# A nanobody against the strands of a sensor histidine kinase

An exposed β-sheet is an awkward thing to grip. It offers little in the way of a pocket, and on this one, small nonpolar side chains lie among aspartates and an arginine. A binder has to cover the greasy parts without leaving the neighboring charges buried and unpaired.

The target was a sensor histidine kinase from Gammaproteobacteria, possibly just one domain of it: EEMRPVDLIAIIETIADDARDVGGTVGVDAPRSIVVHGRHLALKRALTNVVQNAVKYGGVADIRIRAEHGRARVCIADDGPGIPEDK

The starting binder was a 116-residue nanobody: QVQLQESGGGLVQPGGSLRLSCAASGDDISRYRSGWYRQSPGKQRELVATIFSYGNTNHVYSVKGRFTISRENAKNAWYLQMNSLKPEDTGVYYCHAREFGGPGSWGQGTQVTVSS

Here is the predicted structure of the unmutated complex.
């Protein structure tokens, strides 16, 4: 998969909506838009796995996204044992 | 570390209402994700409702439309308004708070019994 501009917020909102549709508790605290350079499918798969694990094993996925000087920081917290918060 | 104490549980008939309160001390809960869990005999503790630090709320499917979580930062407290109670809502209700990236804190529980 080629690297390209990717709307990170759109990916996360899709993942959150999908998780909510099957009963997951997901919150997203993020700016309106962050564009990153990356592989769309690979990024979506990785974030989906983290979010789904947080919901399944930690009860909730609490997602915070911030733009930090040339990069985006994605943190995903839950109510259980540690799931990586930085992506 | 924040310390939590539940109140407001009790015995109520089906269709009735209760309001649970969670009072927090030792830290300001405005930065916390706050929630309610419940545990019925012989079952695992399960999430009921969450209010995120930024104010968004979520309720699990089985209570959506009947229960409402709310928070009063000025009183360092949050609440669960439980309407249209059913026998399957019976259990011990625990409040929970977790600062993002930090450990969670639990209350000791308050019993809710829905029975005729």
């Amino acid at each position: 998969e080629e690297m390209r501009p990717v709307d990170l917020i759109a990916i996360i909102e899709t993942i959150a909506d999908d998780a909510r549709d099957v009963g997951g508790t997901v919150g997203v605290d993020a700016p309106r838009s962050i564009v990153v350079h990356g592989r769309h499918l690979a990024l979506k798969r990785a974030l989906t796995n983290v979010v789904q694990n947080a919901v399944k094993y930690g009860g909730v996925a609490d997602i915070r996204i911030r733009a930090e000087h040339g990069r985006a920081r994605v943190c995903i917290a839950d109510d259980g044992p540690g799931i990586p918060e930085d992506k | 570390q924040v310390q939590l104490q539940e109140s407001g549980g009790g015995l109520v008939q089906p269709g009735g209402s209760l309001r649970l309160s969670c009072a927090a001390s030792g830290d300001d809960i405005s930065r916390y994700r706050s929630g309610w869990y419940r545990q019925s005999p012989g079952k695992q503790r399960e999430l009921v409702a969450t209010i995120f630090s930024y104010g968004n709320t979520n309720h699990v499917y089985s209570v959506k439309g009947r229960f409402t979580i709310s928070r009063e930062n000025a009183k360092n407290a949050w609440y669960l308004q439980m309407n249209s109670l059913k026998p399957e809502d019976t259990g011990v209700y625990y409040c929970h708070a977790r600062e993002f990236g930090g450990p969670g804190s639990w209350g000791q529980g308050t019993q809710v019994t829905v029975s005729s």

Residues are numbered sequentially along each chain, not by an antibody scheme. All structures and effects described here were computed from models of the interface, and none was measured. Each mutant was compared with the parent sequence, meaning the best design up to that point. Mutations always refer to the nanobody.

## The middle of the sheet and the loops around it

F52→R replaced a CDR2 ring that lay across the target's T25, V26, G27, V60 and D62. Predicted binding was sharply reduced, and the mutant could not be placed on the target with confidence. Arginine might seem a good match for D62, but most of this patch is uncharged, and it probably suits a flat, nonpolar ring better than a flexible cation.

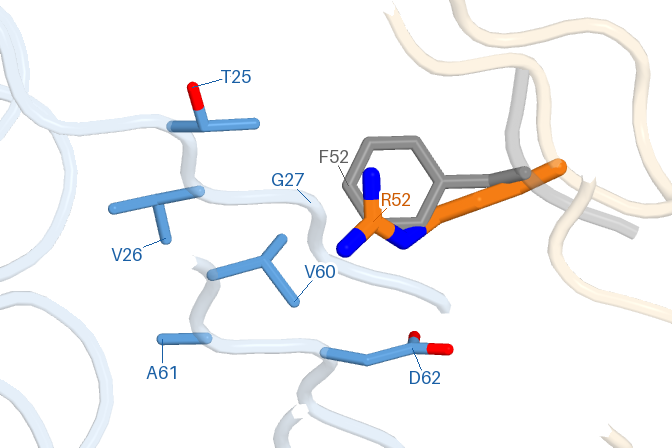
F52→R overlaid on the parent's pose near T25, G27, V60 and D62, with the old side chain in gray, the new one in orange and target residues in blue. Each close-up shows one of several predicted models, with close polar atoms joined by dashes; some don't hold up in repeat predictions, and the text doesn't count them.

G101→P changed a CDR3 glycine that had no steady contact with the target. This too greatly reduced predicted binding and left no reliable pose. Lost contacts cannot explain it, but proline restricts the backbone and may have distorted the loop that carries the neighboring F100.

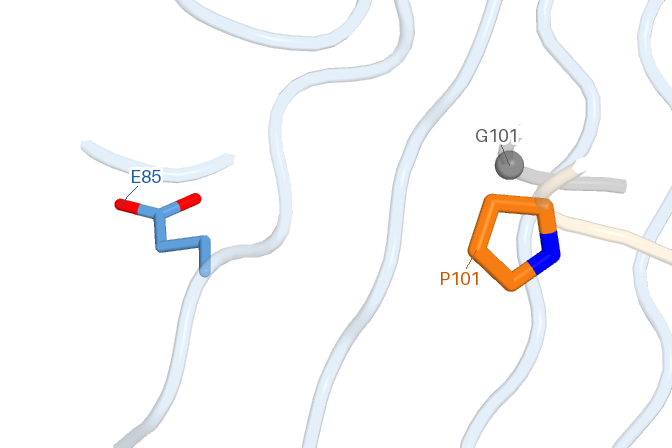
G101→P, shown with the target's E85.

R33→I + Y54→H altered two well-connected residues. R33, in CDR1, packed against the target's V60 and D62, formed salt bridges with D62 and D79, and hydrogen-bonded to the backbone of D78. Y54, in CDR2, rested on target residues G27 through D29, with hydrogen bonds to the V28 backbone and D62. Predicted binding was reduced, and the docking became uncertain. Isoleucine cannot pair with aspartates and histidine has less reach than tyrosine, so either could have been responsible.

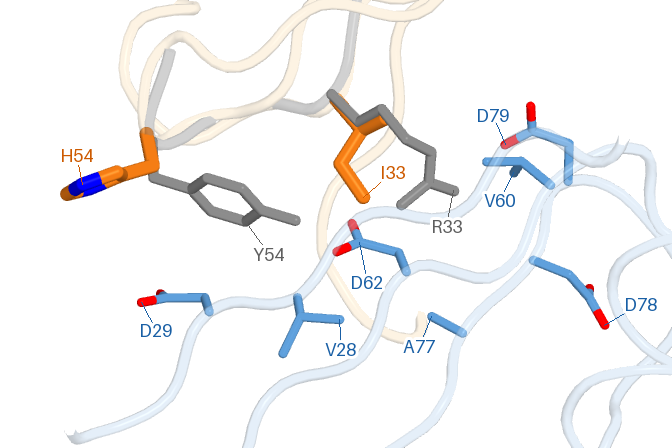
R33→I + Y54→H on the parent's pose, near the target's V28, D29, D62 and D79.

R33→Q + F52→L exchanged the same salt-bridging arginine along with the ring over the target's T25 to G27. The result was a large reduction in predicted binding, with no convincing complex. Glutamine stays polar and leucine stays nonpolar, but the pair gave up both a charge and a broad aromatic face, and both may have mattered.

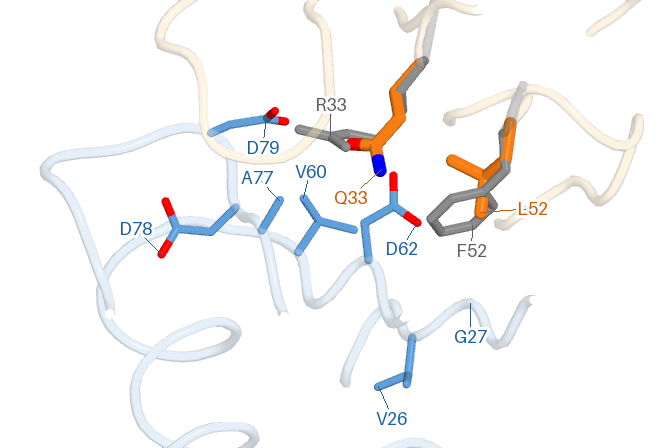
R33→Q + F52→L on the parent's pose, beside the target's G27, V60, D62 and D79.

## CDR2 near the target's T25

T50→N modified a CDR2 threonine that only grazed the target's T25. Predicted binding was reduced, and the model settled on no clear pose. So slight a contact explains little, though a polar amide may be a poor fit next to the target's V60.

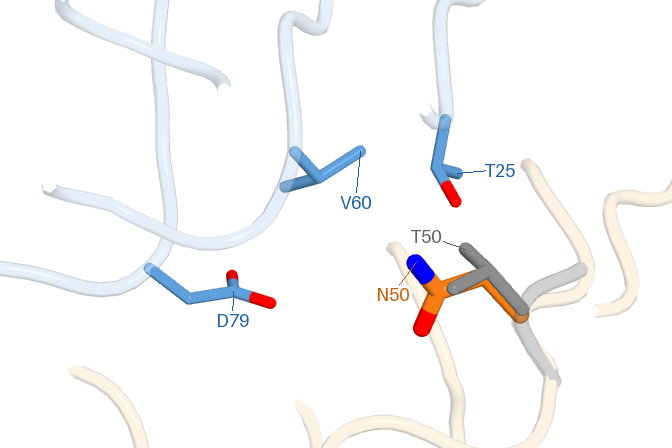
T50→N superimposed on the parent's pose, with the target's T25, V60 and D79.

T50→S + Y54→H trimmed a methyl group from that lightly touching threonine and changed the tyrosine lying on the target's G27 to D29. Again predicted binding was reduced, without a dependable structure. Histidine at 54 had now appeared in two unfavorable mutants, which casts suspicion on it, but it was never tested alone.

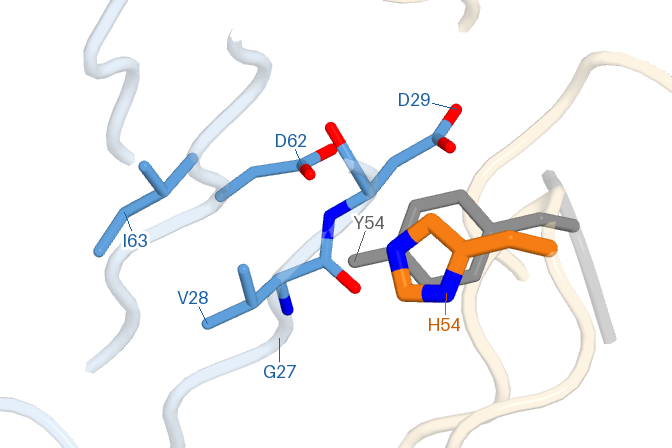
Y54→H beside the target's G27, V28, D29 and D62.

T50→L + G101→K put larger side chains at one position that brushed the target's T25 and another with no lasting contact. Predicted binding was essentially unchanged, and the parent sequence stayed. L50 packed on the target's T25 and V60, K101 skimmed C75, and the binder's Y54 gained contact with R64. Meanwhile, the binder's R33 lost its packing on D62 and its bond to the D78 backbone, and its H96 came off D79. The gains and losses may simply have canceled.

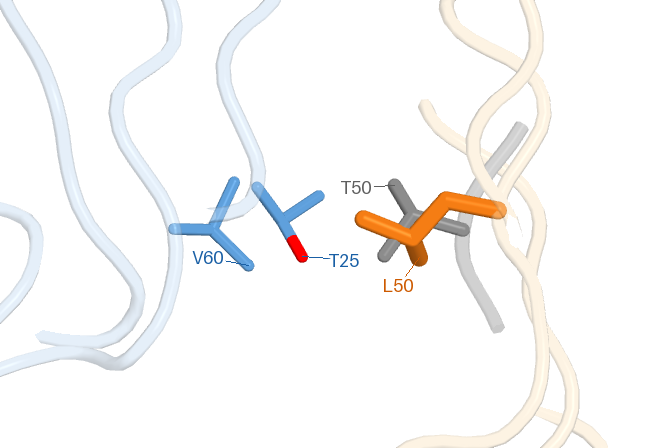
T50→L next to the target's T25 and V60.

## The surface around the target's D62 and R64

R33→P + F100→L changed the arginine that bridged the target's D62 and D79, plus a CDR3 phenylalanine packed against D62, R64, C75 and A77. Predicted binding was heavily reduced, and no trustworthy pose emerged. Proline removes the charge and could bend CDR1, while leucine covers less surface than the ring did.

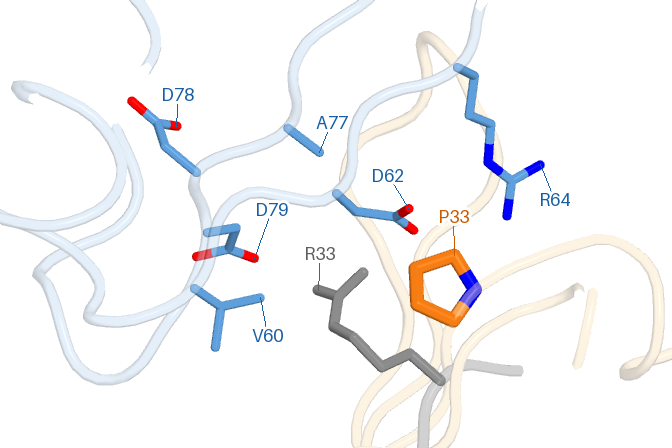
R33→P among the target's V60, D62, D78 and D79.

S53→Q + F100→W enlarged both a CDR2 serine that hydrogen-bonded to the target's R64 and the ring lying against that same arginine. The pair reduced predicted binding and left the placement in doubt. Two bulkier groups may have crowded R64, although their effects cannot be separated.

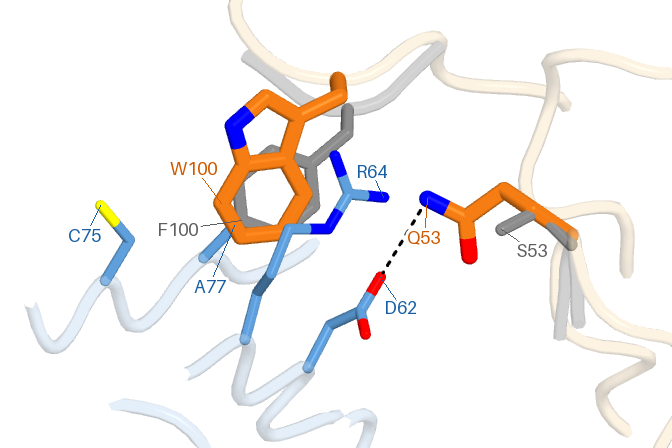
S53→Q + F100→W near the target's D62, R64, C75 and A77.

R33→L + S53→F put hydrocarbon in place of the binder's polar links to D62, D79 and R64. A steep reduction in predicted binding followed, with no credible docking. Covering charged target residues while taking away their partners was the likely cost.

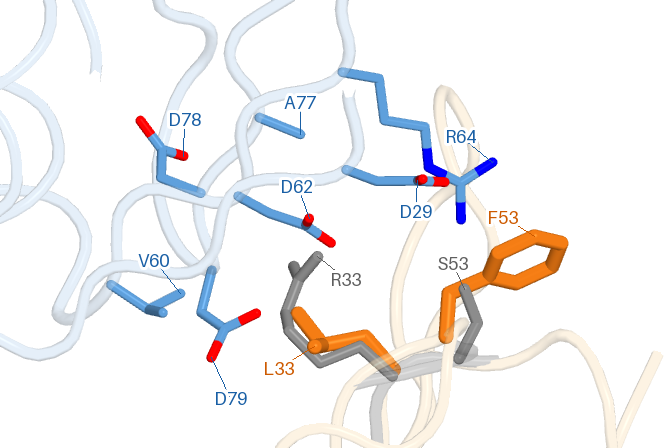
R33→L + S53→F laid onto the parent's pose, near the target's D62, R64 and D79.

F100→L tested on its own the ring that spanned the target's D62, R64, C75 and A77. Predicted binding was reduced, and the pose was unresolved. Being nonpolar was apparently not enough here, perhaps because a flat ring can lie along an arginine while also covering cysteine and alanine. The loss was smaller than with R33→P + F100→L, suggesting that the proline had done harm of its own.

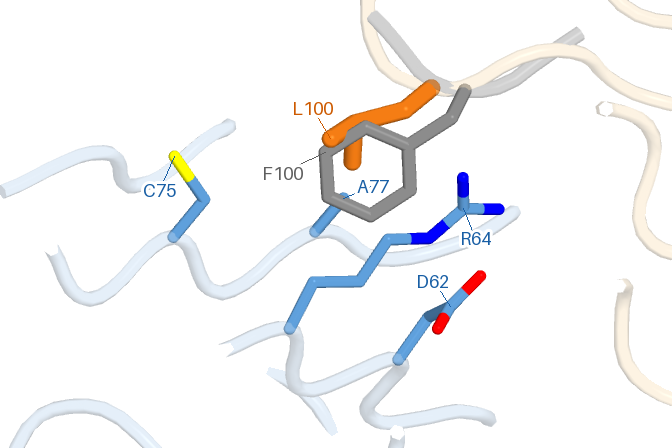
F100→L with the target's D62, R64, C75 and A77.

## The strand around the target's V28

Y54→D shortened the residue that lay on the target's G27 to D29 and hydrogen-bonded to the V28 backbone and D62. Predicted binding was reduced, with no firm pose to inspect. A carboxylate near the target's D29 and D62 would probably be repelled, and it has no hydrogen to donate to a backbone carbonyl.

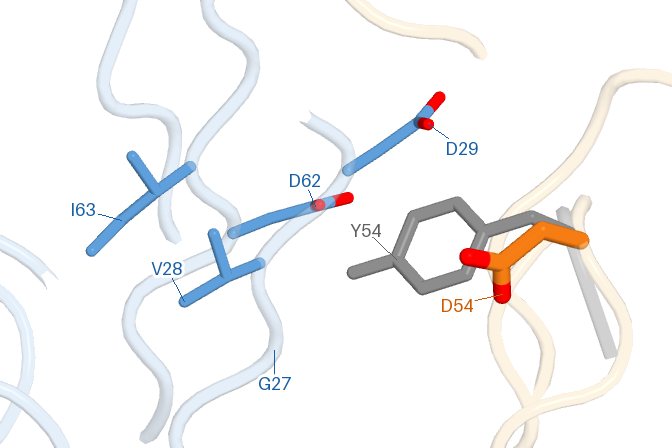
Y54→D on the parent's pose, near the target's V28, D29 and D62.

Y54→N swapped the same tyrosine, with its packing and hydrogen bonds, for a small amide. Predicted binding improved, and this mutant became the parent sequence. N54 kept a hydrogen bond to the target's V28 backbone but gave up the ring's packing and the bond to D62. The contacts alone do not explain a gain. Still, asparagine and aspartate are nearly the same size, so their opposite results suggest that a neutral hydrogen-bond donor suits this spot better than an acid.

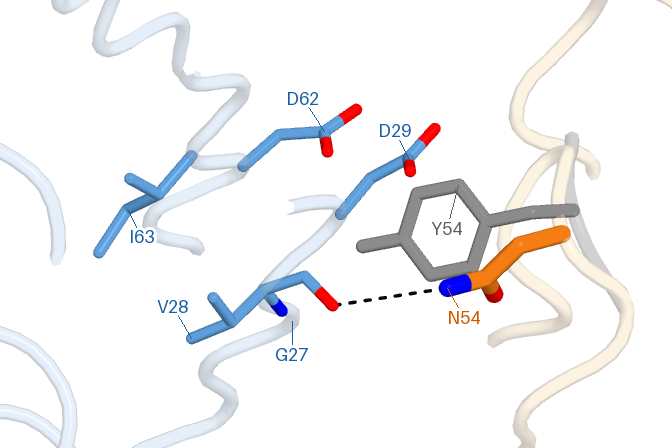
Y54→N alongside the target's G27, V28, D29 and D62.

## The aromatic contacts and their neighbors

F52→R + S53→T changed the ring over the target's T25 to G27 and the serine bonded to R64. Predicted binding was strongly reduced, and the complex could not be modelled reliably. F52→R had done much the same alone in the starting design, so little can be concluded about threonine.

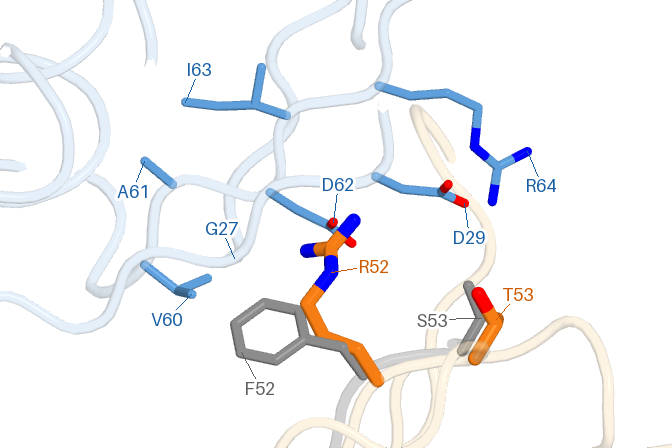
F52→R + S53→T overlaid on the parent's pose, near the target's G27, V60, D62 and R64.

R33→K + F100→I kept a positive charge facing the target's D62 and D79 and a nonpolar group facing C75 and A77. The mutant showed a large reduction in predicted binding and no well-defined pose. Lysine lacks the broad, forked tip that helps arginine engage two carboxylates, and isoleucine lacks a flat face. Either difference could have contributed.

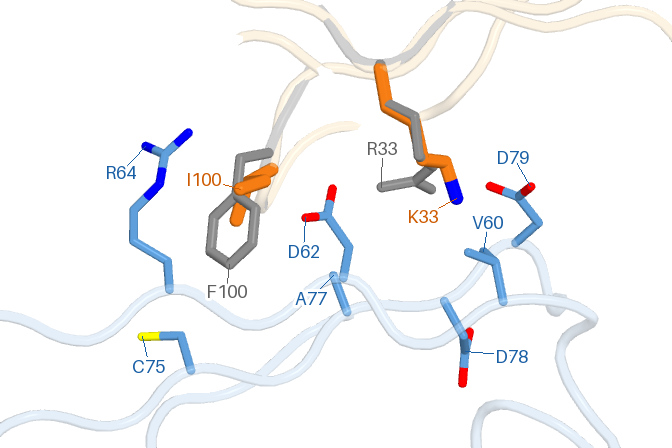
R33→K + F100→I on the parent's pose, with the target's D62, R64, A77 and D79.

F100→G removed the side chain that covered the target's D62, R64, C75 and A77. Predicted binding was drastically reduced, leaving the docking uncertain. This was a larger loss than leucine had caused in the earlier parent sequence, consistent with a patch that needs covering, though glycine may also have loosened CDR3.

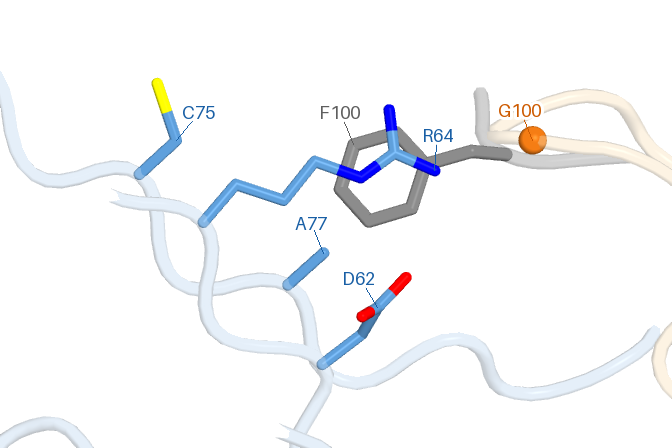
F100→G beside the target's D62, R64, C75 and A77.

## The rim of the interface

R31→D + N56→Q changed one residue in CDR1 and one in CDR2, neither in steady contact with the target. Predicted binding improved, and both mutations joined N54 in the parent sequence. D31 formed a salt bridge with the target's R64, where the old arginine had offered a like charge. Q56, one methylene longer than asparagine, hydrogen-bonded to the target's V28 backbone. Both contacts are plausible sources of the gain, and neither was tested alone.

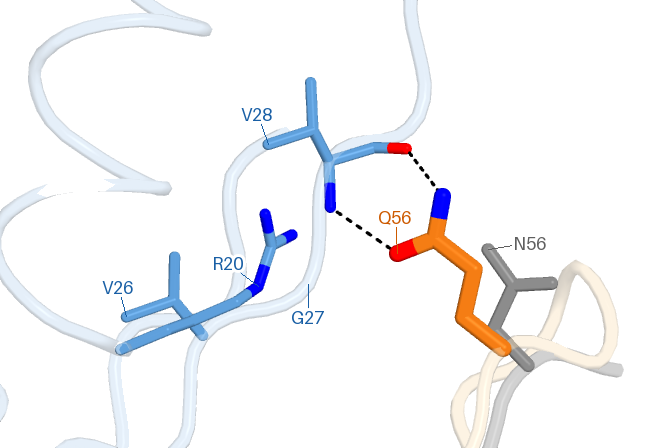
N56→Q near the target's R20, V26, G27 and V28.

S34→L + G101→L placed leucines at a CDR1 and a CDR3 position that both lacked stable target contacts. The pair improved predicted binding and was carried forward. L101 packed on the target's A77, while L34 still made no steady contact. The binder's D31 added a backbone hydrogen bond to R64, and its T50 settled against T25. As in the mutant containing K101, R33 lost its D62 packing and D78 backbone bond, and H96 left D79. Wider nonpolar cover beside F100 could explain the gain, but so could an indirect effect of L34 on the nanobody's shape.

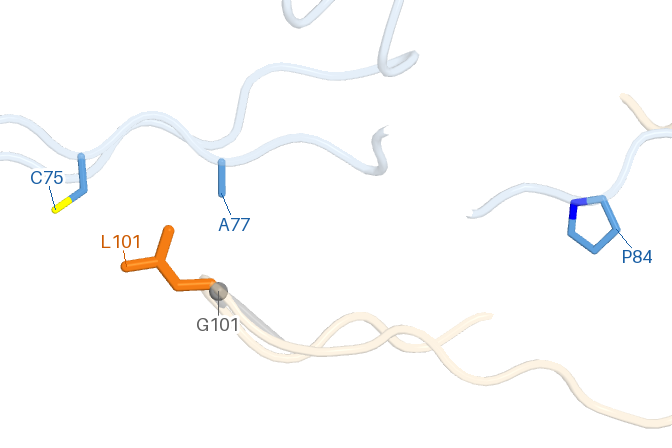
G101→L with the target's C75, A77 and P84.

N54→R + R98→K altered the asparagine that bonded to the target's V28 backbone and by now also packed on D29. It also replaced a CDR3 arginine that held D79 through packing, a salt bridge and a hydrogen bond to its backbone. Predicted binding was reduced, so the parent sequence was retained. R54 packed on D29 and formed a salt bridge with it, and Q56 gained contact with G27, but position 54 no longer bonded to V28. K98 made only glancing contact with D78 and D79, and the binder's R33 lost its salt bridge to D62. The new ion pair apparently could not make up for the interactions surrendered.

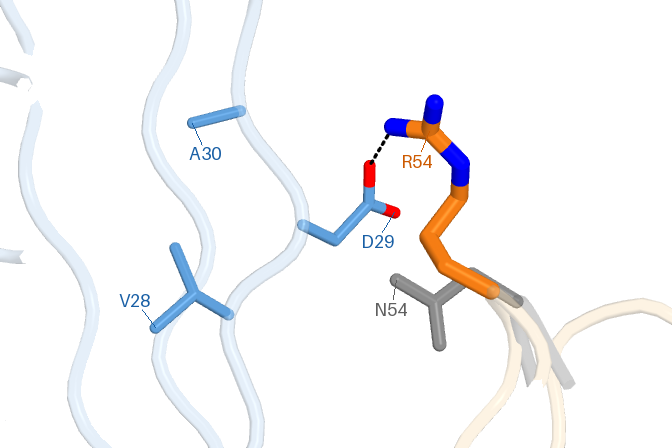
N54→R next to the target's V28, D29 and A30.

## What this target wants

The best design carried R31→D + S34→L + Y54→N + N56→Q + G101→L. Its predicted binding was much improved over the start, and its modelled interface was moderately confident.

Its sequence was: QVQLQESGGGLVQPGGSLRLSCAASGDDISDYRLGWYRQSPGKQRELVATIFSNGQTNHVYSVKGRFTISRENAKNAWYLQMNSLKPEDTGVYYCHAREFLGPGSWGQGTQVTVSS

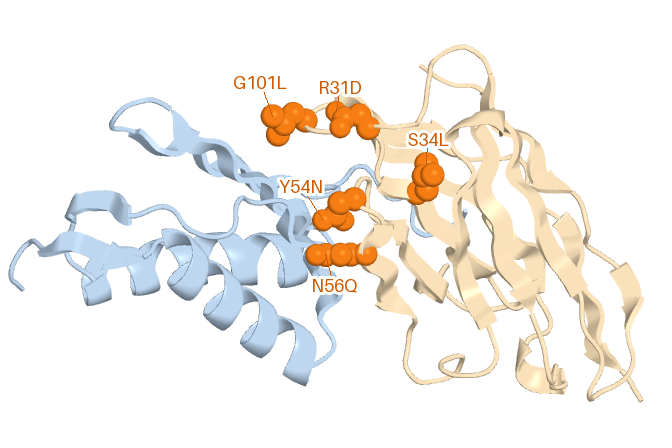
The whole final complex, with the target in pale blue, the binder in pale orange and side chains that differ from the start as orange spheres.

The predictions favor a core of two phenylalanines, with the binder's F52 over the target's T25 to G27 and V60, and its F100 over R64, C75 and A77. They also favor arginines at 33 and 98 facing the acidic D62 and D79. That evidence is less direct, since these arginines were only changed alongside other residues, but every such mutant fared worse.

Around the core, the models prefer neutral amides at 54 and 56 for the target's V28 backbone, an aspartate at 31 and a small serine at 53 for R64, and a leucine at 101 for A77. The binder's T50 and N58 rest against T25. Of these choices, only N54 was shown to improve predicted binding by itself, and L34 came along with L101 without a clear role.

The predictions argue against a positive charge at 52, an acid at 54, asparagine at 50, proline at 101 and a smaller side chain at 100. They also caution against counting on lysine to stand in for arginine. They favor keeping the aromatic and charged core intact while matching the residues around it to nearby backbone groups, charges and nonpolar patches.